User: How does this antibody Fv sit on its target, glycine cleavage system H protein?

Target: MTTMYTPDHEWINIEDHEAATVGITLHAQDALGDVVFVDLPEVGRSFKKGEVAGVVESVKAAADIYMPVSGEVVEVNEALRADPSLANSDPLGNGWFFKVHVADMAEFEQLMDGPAYDVLVKNG

Starting design: VH: QVQLVQSGAEVKKPGASVKVSCKGSGYTYSLHRIHWVRQAPGQRLEWIGEINHLRNQTKYNQKFKGRVTLTVDISASTAYMELSSLRSEDTAVYYCARAHFDLETGDLEIIWGQGTLVTVSS VL: DVVMTQSPLSLPVTPGEPASISCRSSQSLLDSNGNNDLNWYLQKPGQSPQLLIYGASNRASGVPDRFSGSGSGTDFTLKISRVEAEDVGVYYCMQDLQYPYTFGQGTKVEIK

A model of the two together, with the target as the first chain:
């Protein structure tokens, strides 16, 4: 089980050879404020790394969610669609966004690990 | 980064209609929550309305009730503002704008089109 | 409609000096979460407006730290700690608490 991070404050986690899970960090949800709407990608669609795959909307603004790695979306969190506040209350757990079959593991391995992300957050 | 490019200046007669376009960066979310604002010569900014395509919500300033229609054509990556029954006081620069929260920086950004001058003259 | 009133409407400044602009709303701009739905825009000559401050006190992306916003409820202030030549233009406050969103009259800042 390995969790990696992007500069856009997305996390991506792979457990036991399963599809990777993607969400936003505690830092991201704190900066956004109260999440009122999410637009999740369509299951079966493939994206390139850095392509916009969704939107998370707070009361006054919307943020784009970028694909951390190239891959195919295989599942979306319907509970999050029904209750967007899960992105605030449990961003690392039940507030996950979608799952991806990773097309290129090298892209995953080149992301920031936890210590590197902690440095990014401290310096930002 | 999202860019918003508006259609060119228009000259119209009273009673006509005008449709101003606002072309986004070409992905689905580039046209999310588009606001329309106008500015008559020497006047303050005036909010016309907002279209939130992803949530199927449109809000209008009631001062324009019945005369303004906001739409989005996803296949063309373009938002439109149509204003009908034009009057001389509708002469203004018309802007589209998108609110974008940049997660990388943690800051709010408003992306504006360059503006479209609509002149209504008899 | 919420009426937004700015003062002064014209503000000649000397470069390097501070500037202060007041905005008053006809009703409180506090939302149900305790946030002030008050924004500040700058429109430089010949340009589209640009956001400076949102939520009364938060700087927008790329805005220099010489700009600051303060206030709550009905009374708000934009301050420029040291005015620079590129700061000339018309400053507007705007409320986004309730529809229709409304702007102040504008404050024209110019170098004397």

Reply: Every structure and binding outcome here is predicted rather than measured. Binder residues carry H: or L: for heavy or light chain, target residues have no prefix, and numbering is sequential along each chain.

H:R33 and H:R55 form salt bridges with E57, while L:D37 and L:D96 pair with K60. H:F101 rests against A31, L32 and A63, and H:L54 against F37, D39 and V55.

User: Does E to R at position H:104 improve binding?

Reply: No, predicted binding stays about the same. Arginine turns a like-charge encounter with D8 into a salt bridge, but that pairing apparently matters little. The starting design remains the incumbent, the best so far.

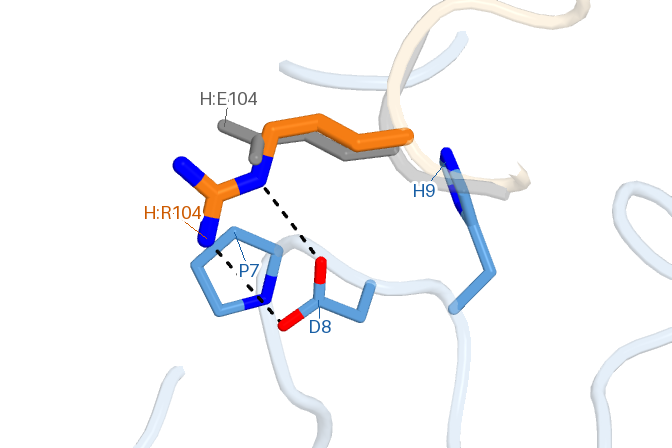
E (gray) to R (orange) at position H:104, with target P7, D8 and H9 in blue. These views use one predicted model apiece and draw its polar contacts as dashes; the description keeps to bonds found in a majority of the models.

User: Is the mutant with R to D at position H:55 a poorer binder?

Reply: Yes, it is predicted to be far poorer. Arginine's contact with F37 and salt bridge to E57 vanish, and aspartate finds no lasting partner. Its negative charge probably suits E57 badly.

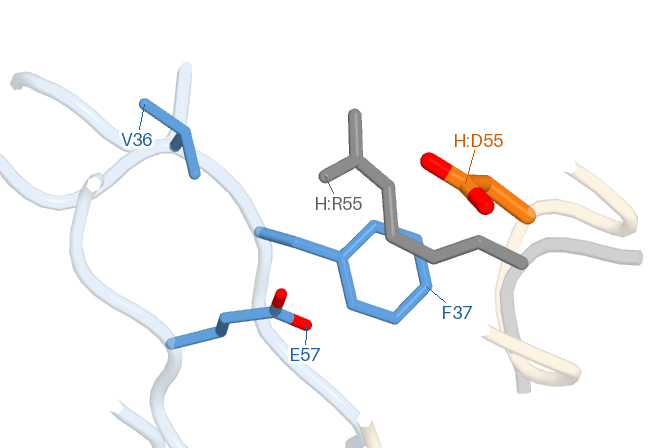
R to D at position H:55, with target F37 and E57.

User: How does R to I at position H:33 affect the favourability of binding?

Reply: It goes up in the prediction. Isoleucine gives up the E57 salt bridge and sits against A61, suggesting that a compact nonpolar group fits better here. This mutant becomes the incumbent.

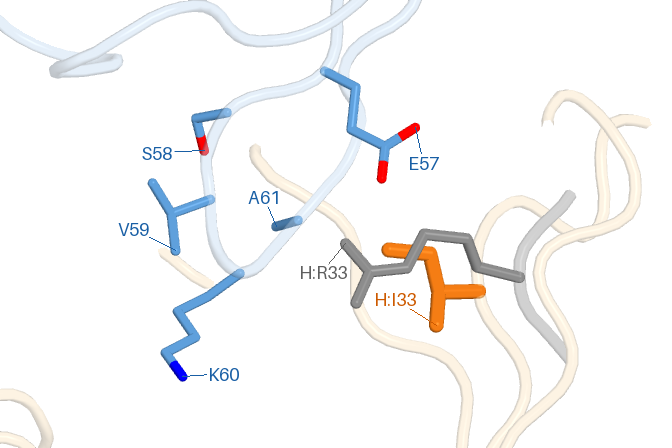
R to I at position H:33, with target E57 and A61.

User: Does T to N at position H:28 strengthen binding?

Reply: No, modelled binding is about level. Threonine only grazes V52, whereas asparagine contacts E51 and hydrogen-bonds to the G50 and V52 backbone. Those bonds may merely replace bonds to water. The incumbent stays.

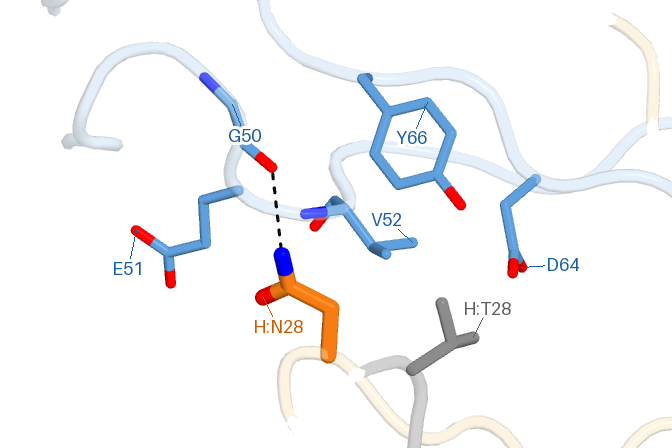
T to N at position H:28, with target G50, E51 and V52.

User: Does G to L at position H:106 make a poorer binder?

Reply: No, a better one is predicted, and the edit is kept. Glycine has no stable contact, while leucine reaches H9, H27 and A31, probably burying surface that was left uncovered.

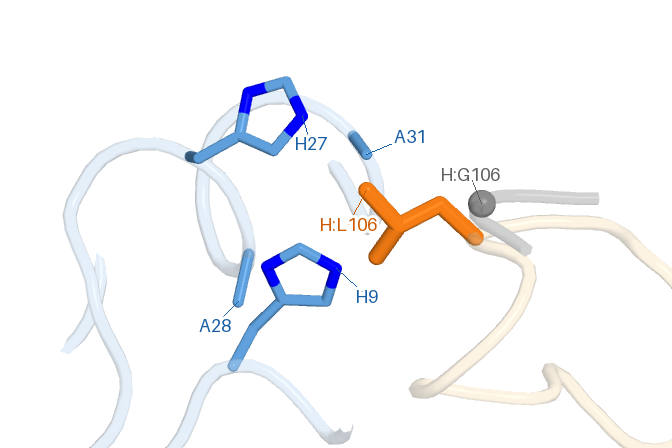
G to L at position H:106, with target H9, H27 and A31.

User: What does R to H at position H:55 do to binding?

Reply: Computed binding becomes less favourable. Arginine lies against F37 and E57 in the incumbent; histidine keeps F37 and hydrogen-bonds to E57. Together with the aspartate mutant, this suggests a preference for a long, positive side chain.

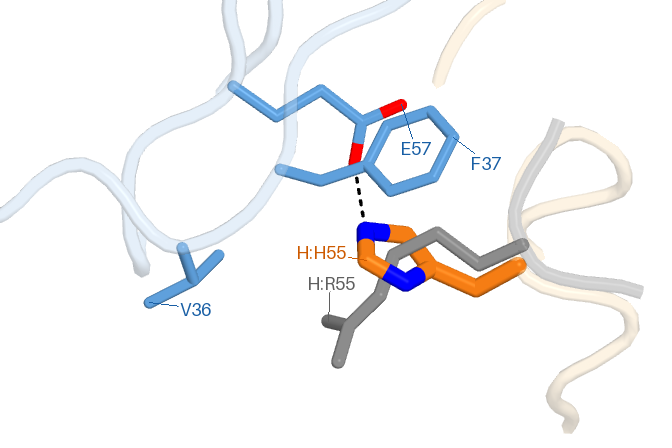
R to H at position H:55, with target F37 and E57.

User: Does H to W at position H:100 help?

Reply: No, the mutant is expected to bind worse. Histidine hydrogen-bonds to the A62 backbone and leans on D64. Tryptophan only skims that stretch, perhaps because its larger ring cannot settle there.

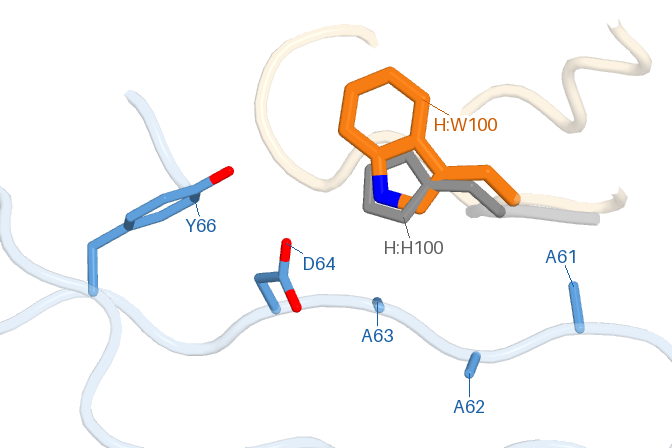
H to W at position H:100, with target A62, D64 and Y66.

User: Is the mutant with L to Y at position H:106 weaker than the incumbent?

Reply: Yes, far weaker in the prediction. Tyrosine retains leucine's partners and adds a hydrogen bond to H9, so the contacts do not explain the drop. The rigid ring may be too bulky.

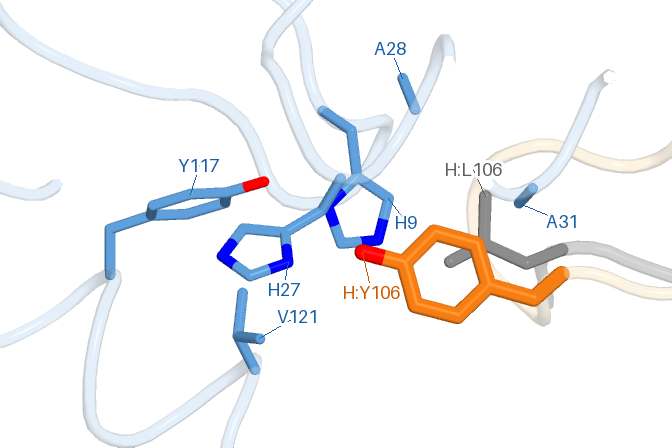
L to Y at position H:106, with target H9, H27 and A31.

User: How does binding respond to L to N at position H:54?

Reply: Its predicted favourability is essentially unaffected. Asparagine keeps F37 but trades contact with D39 and V55 for a hydrogen bond to E57, plausibly an even exchange. Leucine stays.

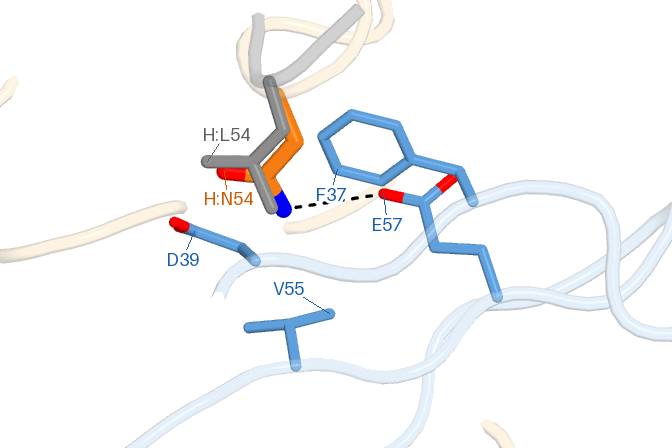
L to N at position H:54, with target F37, D39, V55 and E57.

User: Does N to R at position H:52 make it bind better?

Reply: Yes, predicted binding goes up. A hydrogen bond to E57 becomes a salt bridge, and arginine also bonds to the S58 and V59 backbone. Charge and reach probably both help. This is the new incumbent.

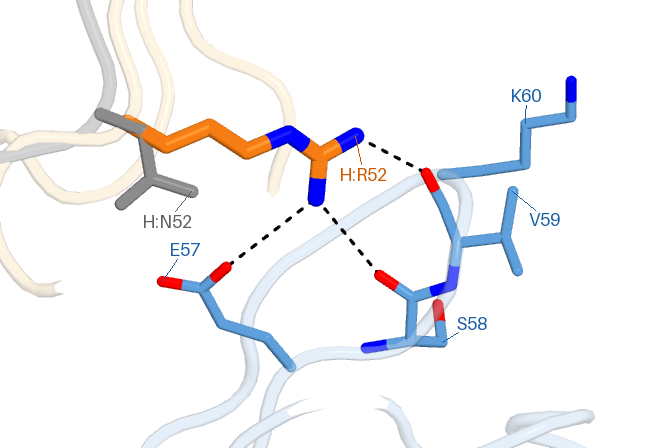
N to R at position H:52, with target E57, S58 and V59.

User: Does E to A at position H:104 give a poorer binder?

Reply: No, an equivalent one is predicted. Alanine removes the negative charge near D8 and hardly meets the target. As with arginine, relieving that repulsion seems unimportant, and glutamate stays.

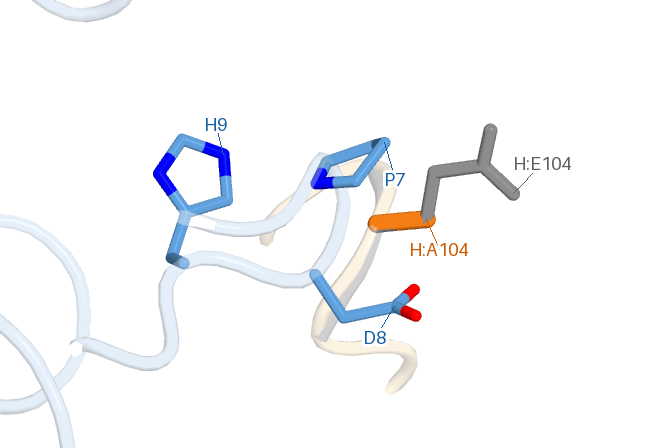
E to A at position H:104, with target P7, D8 and H9.

User: How is affinity affected by L to F at position H:108?

Reply: Computed affinity is about the same. Leucine just brushes A61, while phenylalanine presses on K60 and A61. H:R52 loses its bond to S58, possibly cancelling any gain. The incumbent stands.

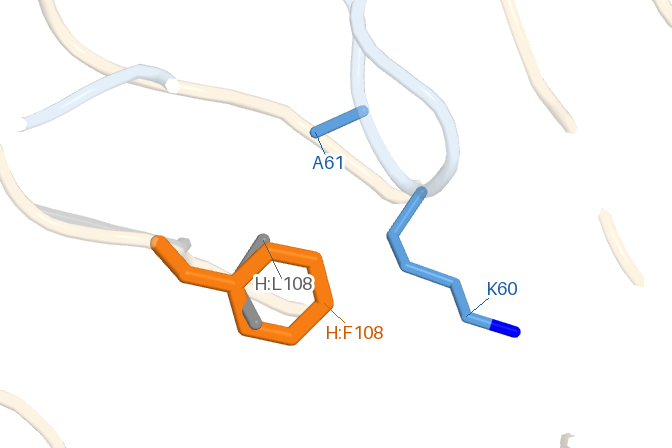
L to F at position H:108, with target K60 and A61.

User: Does F to Y at position H:101 improve binding?

Reply: No, it binds worse in the model. The L32 contact and the backbone bond with A62 survive, but the ring exchanges A31 and A63 for A61. The added hydroxyl probably suits this nonpolar patch poorly.

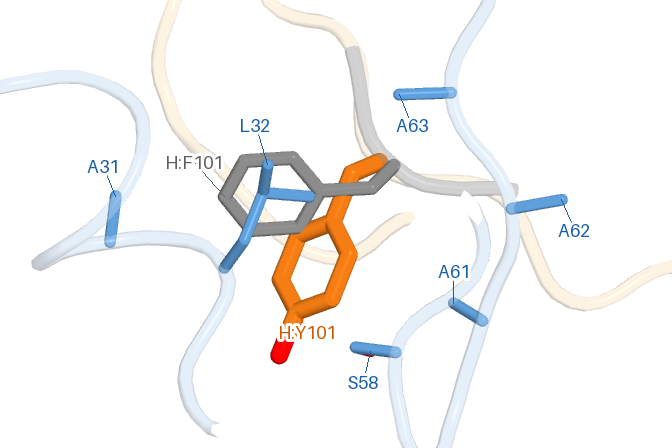
F to Y at position H:101, with target A31, L32, A61 and A63.

User: Is the mutant with L to G at position H:106 a poorer binder?

Reply: Yes, it is predicted to be poorer. Leucine covers H9, H27, A28 and A31, whereas the restored glycine scarcely reaches A31. Leucine's packing evidently still matters with H:R52 present.

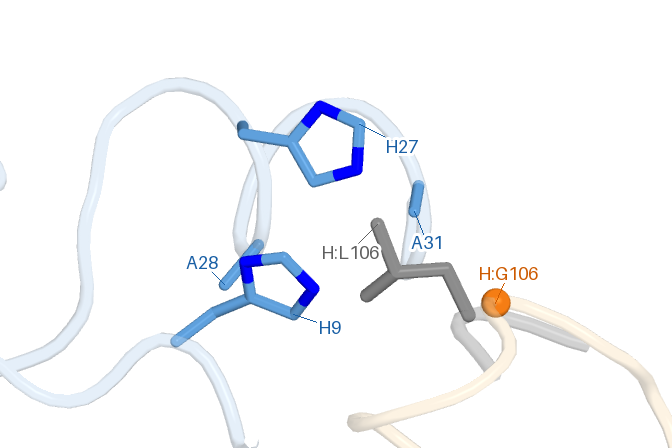
L to G at position H:106, with target H9, H27, A28 and A31.

User: How does H to Y at position H:32 affect the favourability of binding?

Reply: It is about unchanged in the prediction. Tyrosine loses the hydrogen bond to D64 but still lies against V55 and A62, suggesting that the bond is dispensable. Histidine stays.

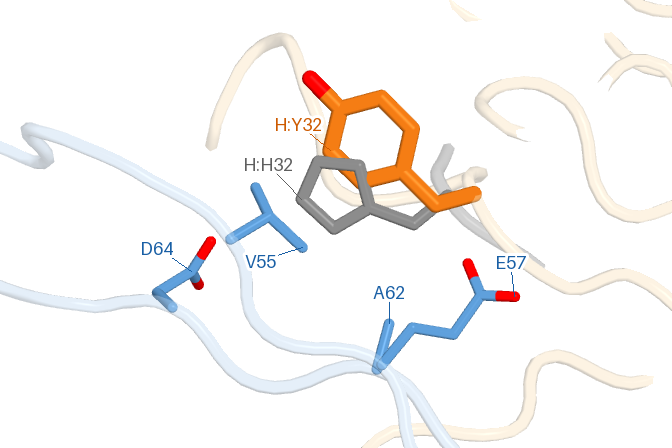
H to Y at position H:32, with target V55, A62 and D64.

User: Does H to W at position H:32 tighten binding?

Reply: No, expected binding stays about the same. Tryptophan preserves the V55 and A62 contacts and the D64 bond, so this site seems to accept various aromatic rings. The incumbent is unchanged.

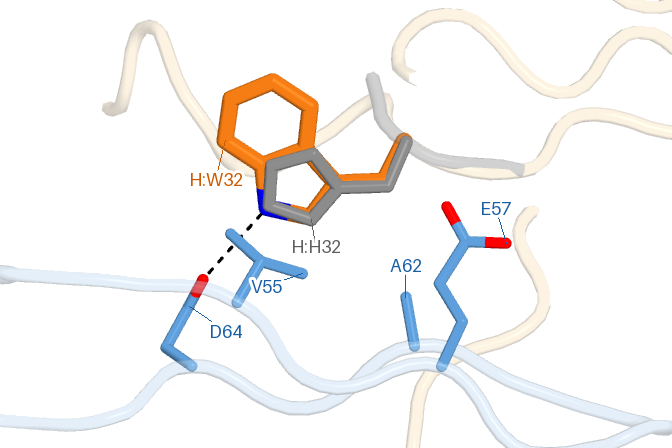
H to W at position H:32, with target V55, A62 and D64.

User: Which design is best overall?

Reply: The one combining R to I at position H:33, G to L at position H:106 and N to R at position H:52. It is predicted to bind far better than the start, with a confidently modelled interface.

Final design: VH: QVQLVQSGAEVKKPGASVKVSCKGSGYTYSLHIIHWVRQAPGQRLEWIGEIRHLRNQTKYNQKFKGRVTLTVDISASTAYMELSSLRSEDTAVYYCARAHFDLETLDLEIIWGQGTLVTVSS VL: DVVMTQSPLSLPVTPGEPASISCRSSQSLLDSNGNNDLNWYLQKPGQSPQLLIYGASNRASGVPDRFSGSGSGTDFTLKISRVEAEDVGVYYCMQDLQYPYTFGQGTKVEIK

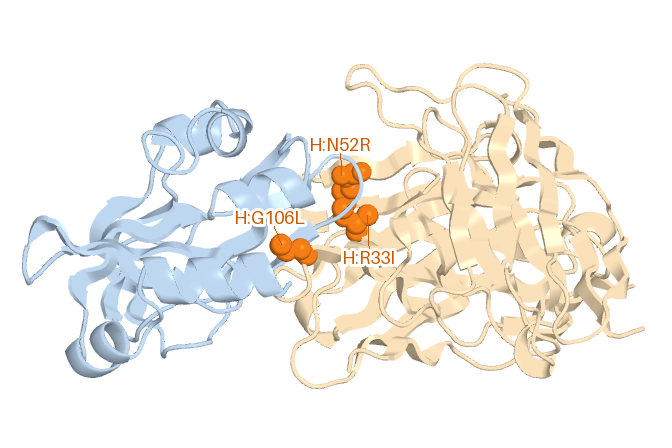
The final complex, with the target pale blue, the binder pale orange and changed side chains as orange spheres.

User: What does this target want from a binder?

Reply: The predictions favour nonpolar side chains of the right size: isoleucine at H:33 against A61, phenylalanine at H:101 against A31, L32 and A63, and leucine at H:106 against H9 and the helix bearing H27. They also favour arginines at H:52 and H:55 around E57, and histidine at H:100 bonding to the A62 backbone. L:D37 and L:D96 still pair with K60, though no mutant tests them.

They argue against aspartate or histidine at H:55, tryptophan at H:100, tyrosine at H:101, and either tyrosine or glycine at H:106. The edits at H:28, H:32, H:54, H:104 and H:108 make little difference, so an added contact alone does not promise stronger predicted binding.